Side-chain chemistry at a nanobody interface with a Skp1-related protein

The site considered here, on a Skp1-related protein from Caenorhabditis elegans, poses a problem of mixed chemistry. Its helices expose aromatic and aliphatic side chains alongside acidic, basic and neutral polar ones, so a binder must cover nonpolar surface while accommodating groups that are costly to strip of water. All structures and all judgements of binding described here come from computation, not measurement.

Target sequence: MSAPVSDAPAAQIFYKIISNDGVVTKMSEKAVQQSKTLSNLIENLGYTIENIETRDPIPVTNVNGKTMEKVAEWCEKHNADAIPEDNMNVLKTLTIPEWDQKFLKIEDEALFDLILASNFLDIKGLMYYGCKTVSNMAKGKTTAELREIFGINTDEQDAAEGGAVEVA

Starting nanobody (VHH) sequence: DVQLVESGGGLVQPGGSLRLSCAASGDNFRIFLAGWYRQAPGKQRELVATIIARGRTIYADSVKGRFTISRDNAKNTVYLQMNSLRPEDTAVYYCNALVIFDDGDAQFYWGQGTLVTVSS

Backbone model:
């Protein structure tokens, strides 16, 4: 029984993306299509199969390498997904798939960075799952619990910060 | 429900300053994350500045050192101080915020935009 021939499509394009800390992340052409920002940038810069190996990596200046690696992983997993319509009402009925729940079970600051990156890069699917994750974390929490988890001021703290000199 | 309303745009000469405000109104909510985006004619919307949980800020390279994002949680208002303005800063500026309601729901909102024109 012979081993199967290794058979990645020879014409598949991988793009190199450099984040603000110099980390290079590769994304397949199908994965990049999940990001309207990256797709438009690649088109406007004139990347082709003939020049891709000699071109500099595509800069993404407001995203660090750890976050960009998470973005790439998500986009590869979801590289066949249709792009969701703009409809924020969908969040009320959205169910996060099991894989995405595990993917988004990360430290709070990393989650916030990922949500911001999904907004910068216009990755609507990731943005919706990120927002729903925050909503689920916030449900049923008291004001004090939300303050601890998210650093969100109470109404009392907001009044004091609004120019009051008194200490509560 | 929440409504975001931007103000403070206008016509200004190069080198001038403007302060944009984004006032959020509604019941029983707090602003969790907020940012300013801009869109020039014929261009895609781009990030200008973001203020996130615990006060950390992020700026586009093109505005670093010239623009400052801040927030006043008591007034549910986000600000963008824009100094040393250039013609390239001409755009409609949009406020964007992730809001958390008292019942735990979280939702992004966009304002309708305010025009900034930098021209002599």
């Amino acid at each position: 029984m012979s081993a199967p021939v290794s058979d990645a499509p020879a014409a598949q394009i991988f793009y190199k993306i450099i984040s603000n800390d110099g980390v290079v992340t590769k994304m397949s052409e199908k994965a990049v299509q999940q990001s309207k920002t990256l797709s438009n940038l690649i088109e406007n810069l004139g990347y082709t199969i003939e020049n891709i190996e000699t071109r500099d990596p595509i800069p993404v200046t407001n995203v660090n390498g750890k976050t960009m690696e998470k973005v790439a992983e998500w986009c590869e997993k979801h590289n066949a997904d249709a792009i969701p319509e703009d409809n924020m009402n969908v969040l009320k009925t959205l169910t996060i798939p099991e894989w995405d729940q595990k993917f988004l079970k990360i430290e709070d600051e990393a989650l916030f960075d990922l949500i911001l990156a999904s907004n910068f890069l216009d990755i609507k699917g990731l943005m919706y799952y990120g927002c729903k994750t925050v909503s689920n974390m916030a449900k049923g929490k008291t004001t004090a619990e939300l303050r601890e988890i998210f650093g969100i001021n109470t109404d009392e703290q907001d009044a004091a910060e609004g120019g009051a000199v008194e200490v509560a | 429900d929440v409504q975001l309303v931007e103000s403070g745009g206008g016509l200004v000469q190069p080198g001038g300053s403007l302060r944009l405000s984004c006032a959020a109104s509604g019941d029983n909510f707090r602003i969790f994350l907020a940012g300013w985006y801009r869109q020039a004619p014929g261009k895609q919307r781009e990030l200008v500045a973001t203020i996130i949980a615990r006060g950390r800020t992020i700026y586009a390279d093109s505005v670093k050192g010239r623009f400052t994002i801040s927030r006043d949680n008591a007034k549910n208002t986000v600000y963008l101080q824009m100094n040393s303005l250039r013609p390239e800063d001409t755009a409609v500026y949009y406020c964007n915020a992730l809001v958390i309601f008292d019942d735990g729901d979280a939702q992004f909102y966009w304002g309708q935009g305010t025009l900034v024109t930098v021209s002599s």

Numbering is sequential along each chain and follows no antibody scheme. Every replacement is in the binder, and each candidate is built on and compared with the current lead, initially the starting nanobody.

1. Predicted binding by the I52Y, R56Y, F108M variant trails that of the current lead. In CDR2, Y52 adds target F112 to its contact with L116, but Y56 cannot reproduce the arginine's salt bridges to target E109 and D113. In CDR3, M108 abandons the phenylalanine's packing against target M88, I115, M127 and C131. Either loss could account for the decline.

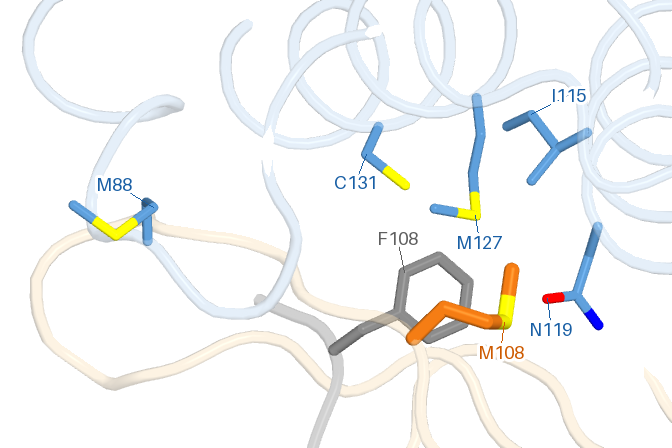
F108M near target M88, I115, M127 and C131, with the old side chain gray, the new one orange and target residues blue. In every panel, a dashed line is a polar contact in that particular model; the description keeps to bonds found in a majority of the models.

2. Once G104E is made, the binder is expected to grip the target more tightly than the current lead does. The CDR3 glycine only grazes target S135, A138 and K139, and the glutamate finds no lasting partner. The benefit may be indirect, since neighbouring binder D105 gains packing against target L91 and a salt bridge with K132. G104E is carried forward.

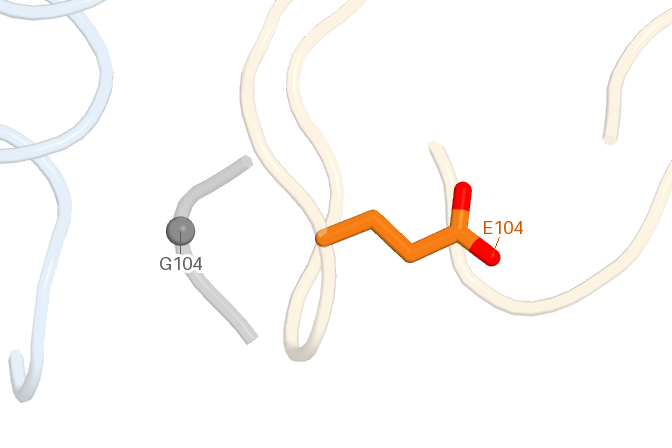
G104E, with the old binder laid onto the new pose and no target residue close enough to be drawn.

3. Relative to the current lead, the combination L33G, T50N, D105E is predicted to bind worse. Binder positions 33 (CDR1) and 50 (CDR2) both lose their hold on target L116. In CDR3, E105 keeps the salt bridge to target K132 and adds a hydrogen bond to S135, which apparently fails to compensate for the lost nonpolar contact.

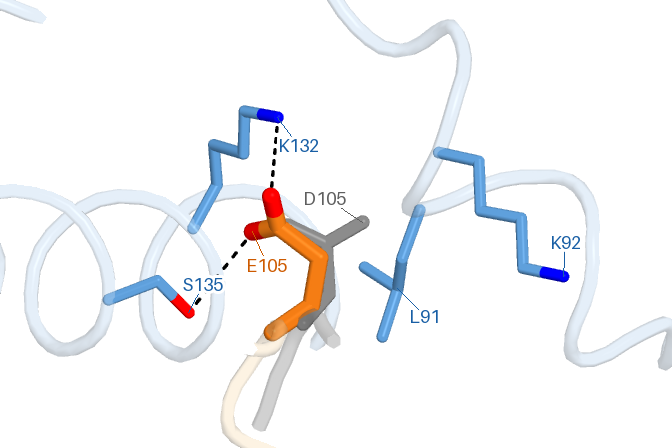
D105E beside target L91, K92, K132 and S135.

4. I100A makes predicted binding weaker. The CDR3 isoleucine rests against target V134 and F150, whereas alanine is too short to maintain contact. Other binder residues gain interactions, including L33 with target F112, but the result suggests that this hydrophobic patch needs more than a methyl group.

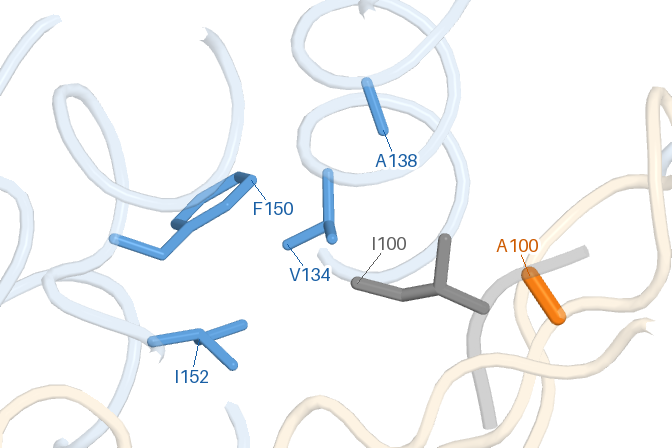
I100A with target V134, A138, F150 and I152.

5. Modelled binding by the Q107G variant falls below that of the current lead. Removing this CDR3 side chain ends its packing against target M88, and the binder shifts: its L98 reaches target C131, while its D105 leaves target L91. Lost contact and a more flexible loop are both plausible causes.

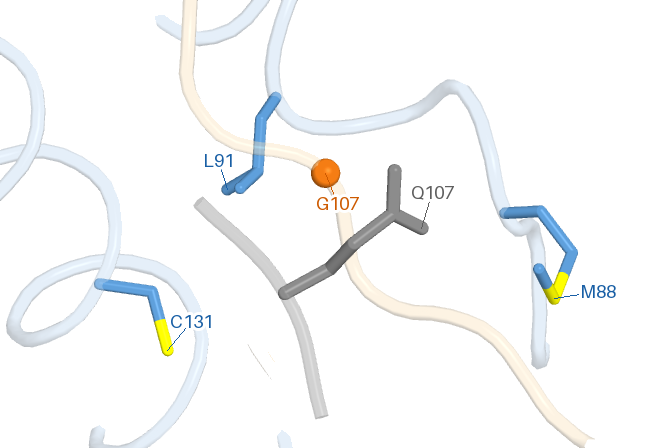
Q107G with target M88, L91 and C131.

6. With L98F in place, the binder is predicted to hold the target more tightly than the current lead does. The CDR3 leucine only brushes target I115 and C131, while the larger ring lies against L91 and C131, probably filling underused space. The pose adjusts, bringing binder F32 onto target I115 and moving binder L33 from target L116 to M127. L98F joins G104E in the current lead.

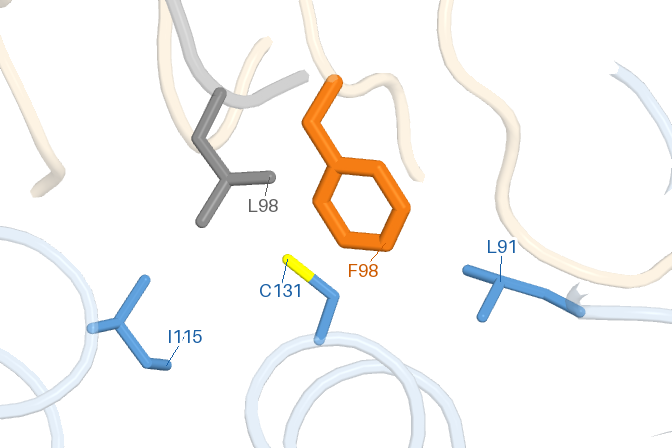
L98F with target L91, I115 and C131.

7. Against the current lead, R54K, I58L and D105V together give weaker computed binding. In CDR2, R54 forms salt bridges with target D108 and E109, lies against F112 and hydrogen-bonds to the backbone of I149 and F150. Lysine preserves the charge yet only packs against target F150. Binder L58 keeps the isoleucine's partners, while V105 trades a salt bridge, now with target K139, for packing against L91 and K92. The lost polar interactions are the likely cost, though no replacement is isolated.

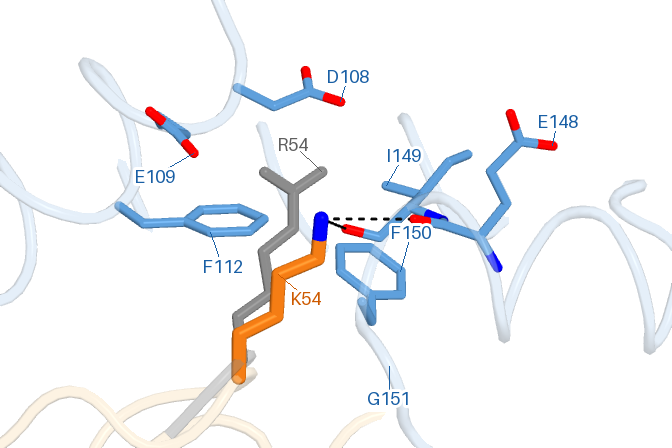
R54K with target D108, E109, F112, I149 and F150.

8. D102E leaves predicted binding essentially unchanged. The CDR3 aspartate has no persistent partner, and the longer glutamate reaches target T143 with a hydrogen bond. An exposed bond of this kind may be worth little more than the bonds to water it displaces. The current lead keeps D102.

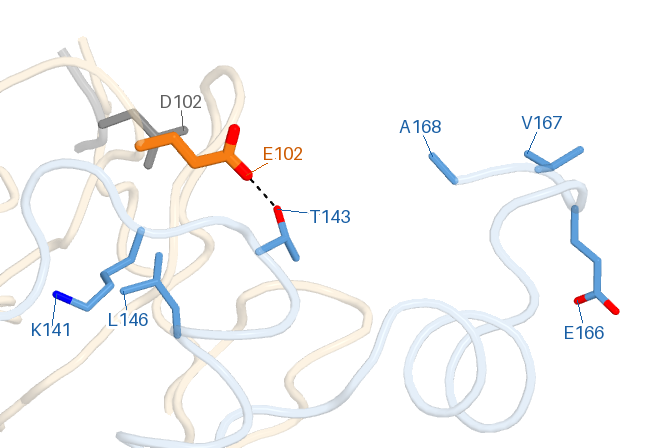
D102E near target K141, T143 and L146.

9. Predicted binding by the R56L, I58L, F98Q variant lags far behind that of the current lead. Binder L56 forfeits the salt bridges to target E109 and D113, while L58 still meets target N62, L116 and F120. Binder Q98 stays against target L91 and C131 and hydrogen-bonds to the latter's backbone, but puts a polar amide in nonpolar surroundings. Positions 56 and 98 are the more plausible sources of the large decline.

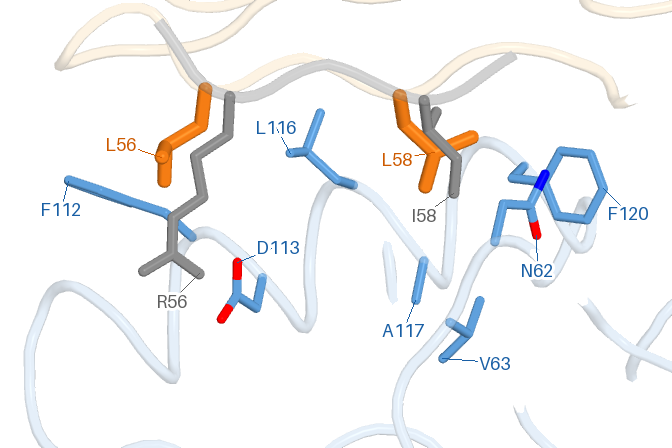
I58L and R56L with target N62, F112, D113, L116 and F120.

10. Once Y59G, I100Y and D102N are made, the modelled grip is looser than that of the current lead. The CDR2 hydrogen bond from position 59 to target N62 survives, since it uses the binder's backbone. Binder Y100 keeps target A138 but exchanges F150 for L146, and N102 scarcely reaches the target. A poorer fit at position 100 or a less well-supported CDR2 could be responsible.

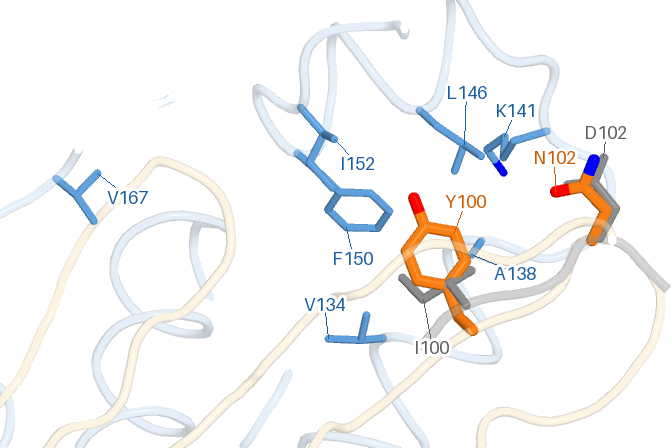
I100Y and D102N with target A138, K141, L146 and F150.

11. Relative to the current lead, D105I is expected to bind worse. The isoleucine gives up the salt bridge to target K139 for packing against L91, K132 and S135. The binder also moves, and its F32 loses target I115 and V134. Added hydrophobicity among these lysines seems not to repay the lost charge pairing and displaced packing.

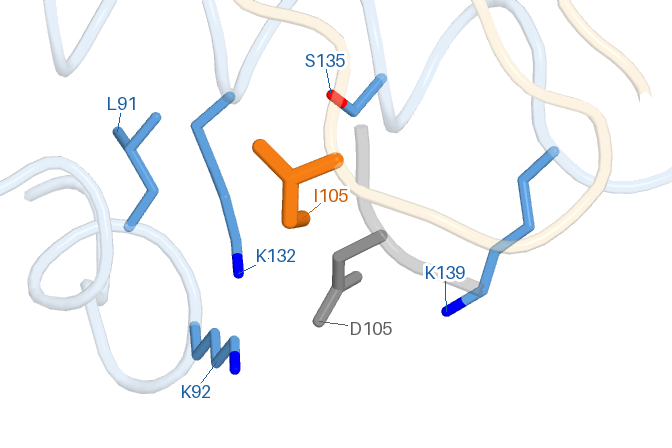
D105I with target L91, K92, K132, S135 and K139.

12. R54S weakens computed binding. Serine makes only glancing contact with target F150 and G151, losing the arginine's salt bridges, backbone hydrogen bonds and packing against F112, and the pose shifts. This isolated replacement supports the inference that binder R54 anchors CDR2 through its reach and its guanidinium group, which lysine also lacks.

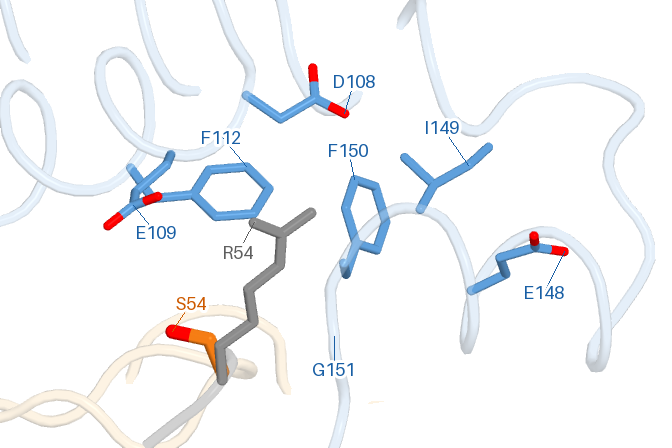
R54S with target D108, E109, F112, F150 and G151.

13. Predicted binding by the T50S variant resembles that of the current lead. Without the threonine's methyl group, this CDR2 residue no longer packs against target L116 and N119, but its hydrogen bond to N119 survives a change in pose. The hydroxyl appears to be the more useful feature, and T50 is retained.

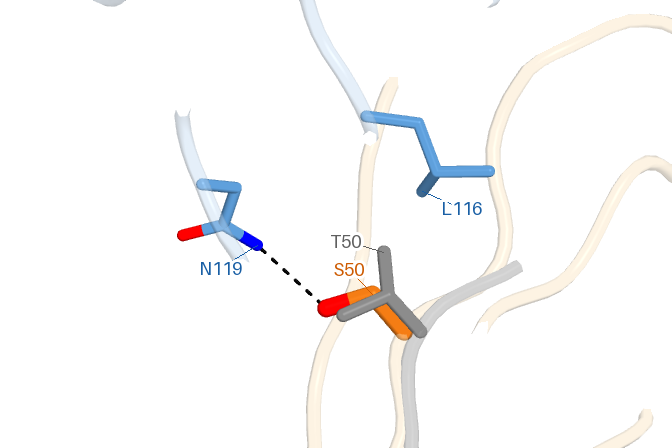
T50S with target L116 and N119.

14. After R54E, R56P and D105S, the binder is expected to grip far more loosely than the current lead does. The CDR2 salt bridges to target D108, E109 and D113 vanish, as does that from binder position 105 to target K139, and the binder repositions. Glutamate may also be repelled by the acidic patch, and proline may distort the loop, but these effects cannot be separated.

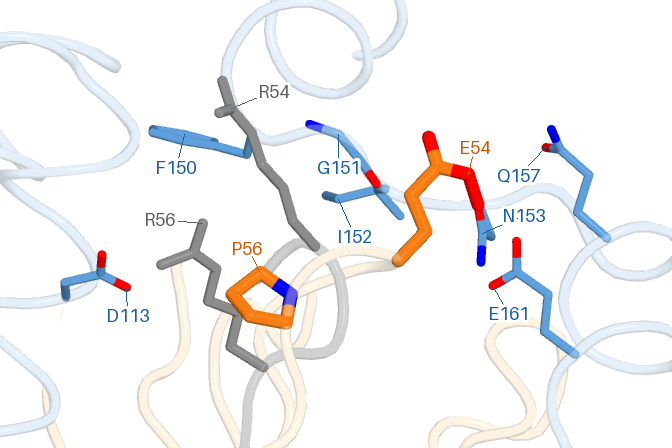
R54E and R56P with target D113, F150, G151 and I152.

15. Compared with the current lead, R30N is predicted to bind about the same. The CDR1 arginine lies against target L146 and I152 without forming a salt bridge. Asparagine keeps I152 and hydrogen-bonds to target R147 and the backbone of T143, apparently an even exchange for the lost packing. It is not carried forward.

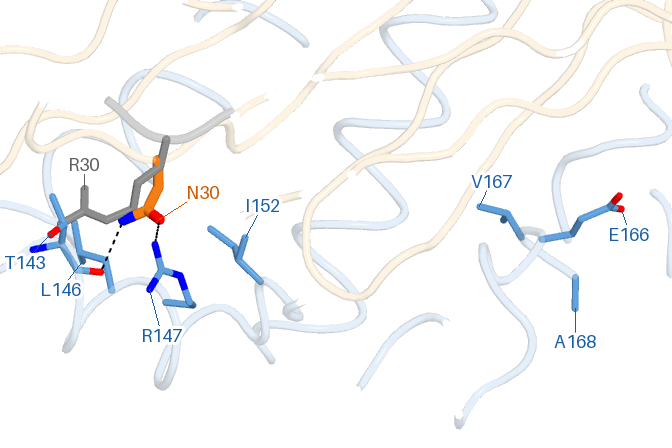
R30N with target T143, L146, R147 and I152.

16. R30I, A106D and Q107S together make predicted binding stronger. Binder I30 extends the packing to target T143, R147 and F150, and framework N73 gains hydrogen bonds with target R147 and I152. In CDR3, D106 hydrogen-bonds to target S135, and S107 to N89 and the backbone of M88. These gains seem to outweigh the loss of the contacts from binder D105 to target K139 and binder I100 to target F150. All three replacements are kept, though none can be credited alone.

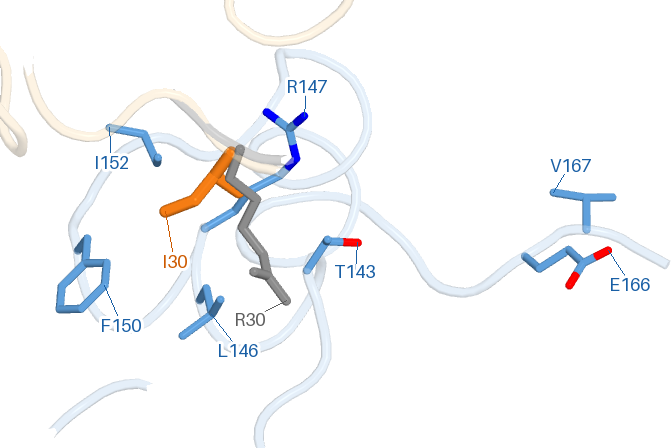
R30I with target T143, L146, R147, F150 and I152.

The best design overall carries R30I, L98F, G104E, A106D and Q107S. Its interface is modelled with confidence, and it is predicted to bind far better than the starting nanobody.

Final sequence: DVQLVESGGGLVQPGGSLRLSCAASGDNFIIFLAGWYRQAPGKQRELVATIIARGRTIYADSVKGRFTISRDNAKNTVYLQMNSLRPEDTAVYYCNAFVIFDDEDDSFYWGQGTLVTVSS

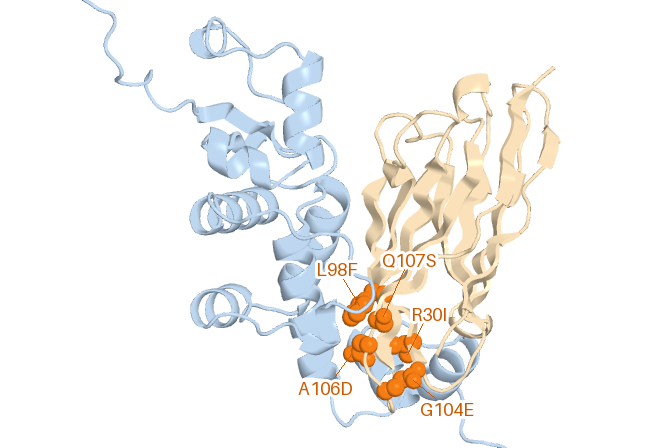
The whole final complex, with the target pale blue, the binder pale orange and side chains that differ from the start as orange spheres.

The predictions favor broad hydrophobic coverage of the target's helices. Binder F32, I52 and I58 together cover target F112, I115, L116 and F120, while F98 and F108 cover target M88, L91, M127 and C131. Phenylalanine is preferred to leucine at binder position 98, and isoleucine to alanine at 100. Isoleucine at 30 fits beside target L146, F150 and I152, although its contribution is not isolated.

Around this core, the predictions favor specific polar partners. Binder R54 and R56 pair with the acidic patch of target D108, E109 and D113, with the clearer evidence for R54. A small hydroxyl-bearing residue at binder position 50 suits target N119. In CDR3, the preferred loop has E104 and D105 near the target's lysines, with D106 and S107 hydrogen-bonding to target S135 and N89. The changes to avoid are removing the CDR2 arginines, truncating binder positions 100 or 107 to alanine or glycine respectively, and making position 105 hydrophobic. An added contact or hydrogen bond does not by itself improve predicted binding, particularly when it displaces existing packing or charge pairing.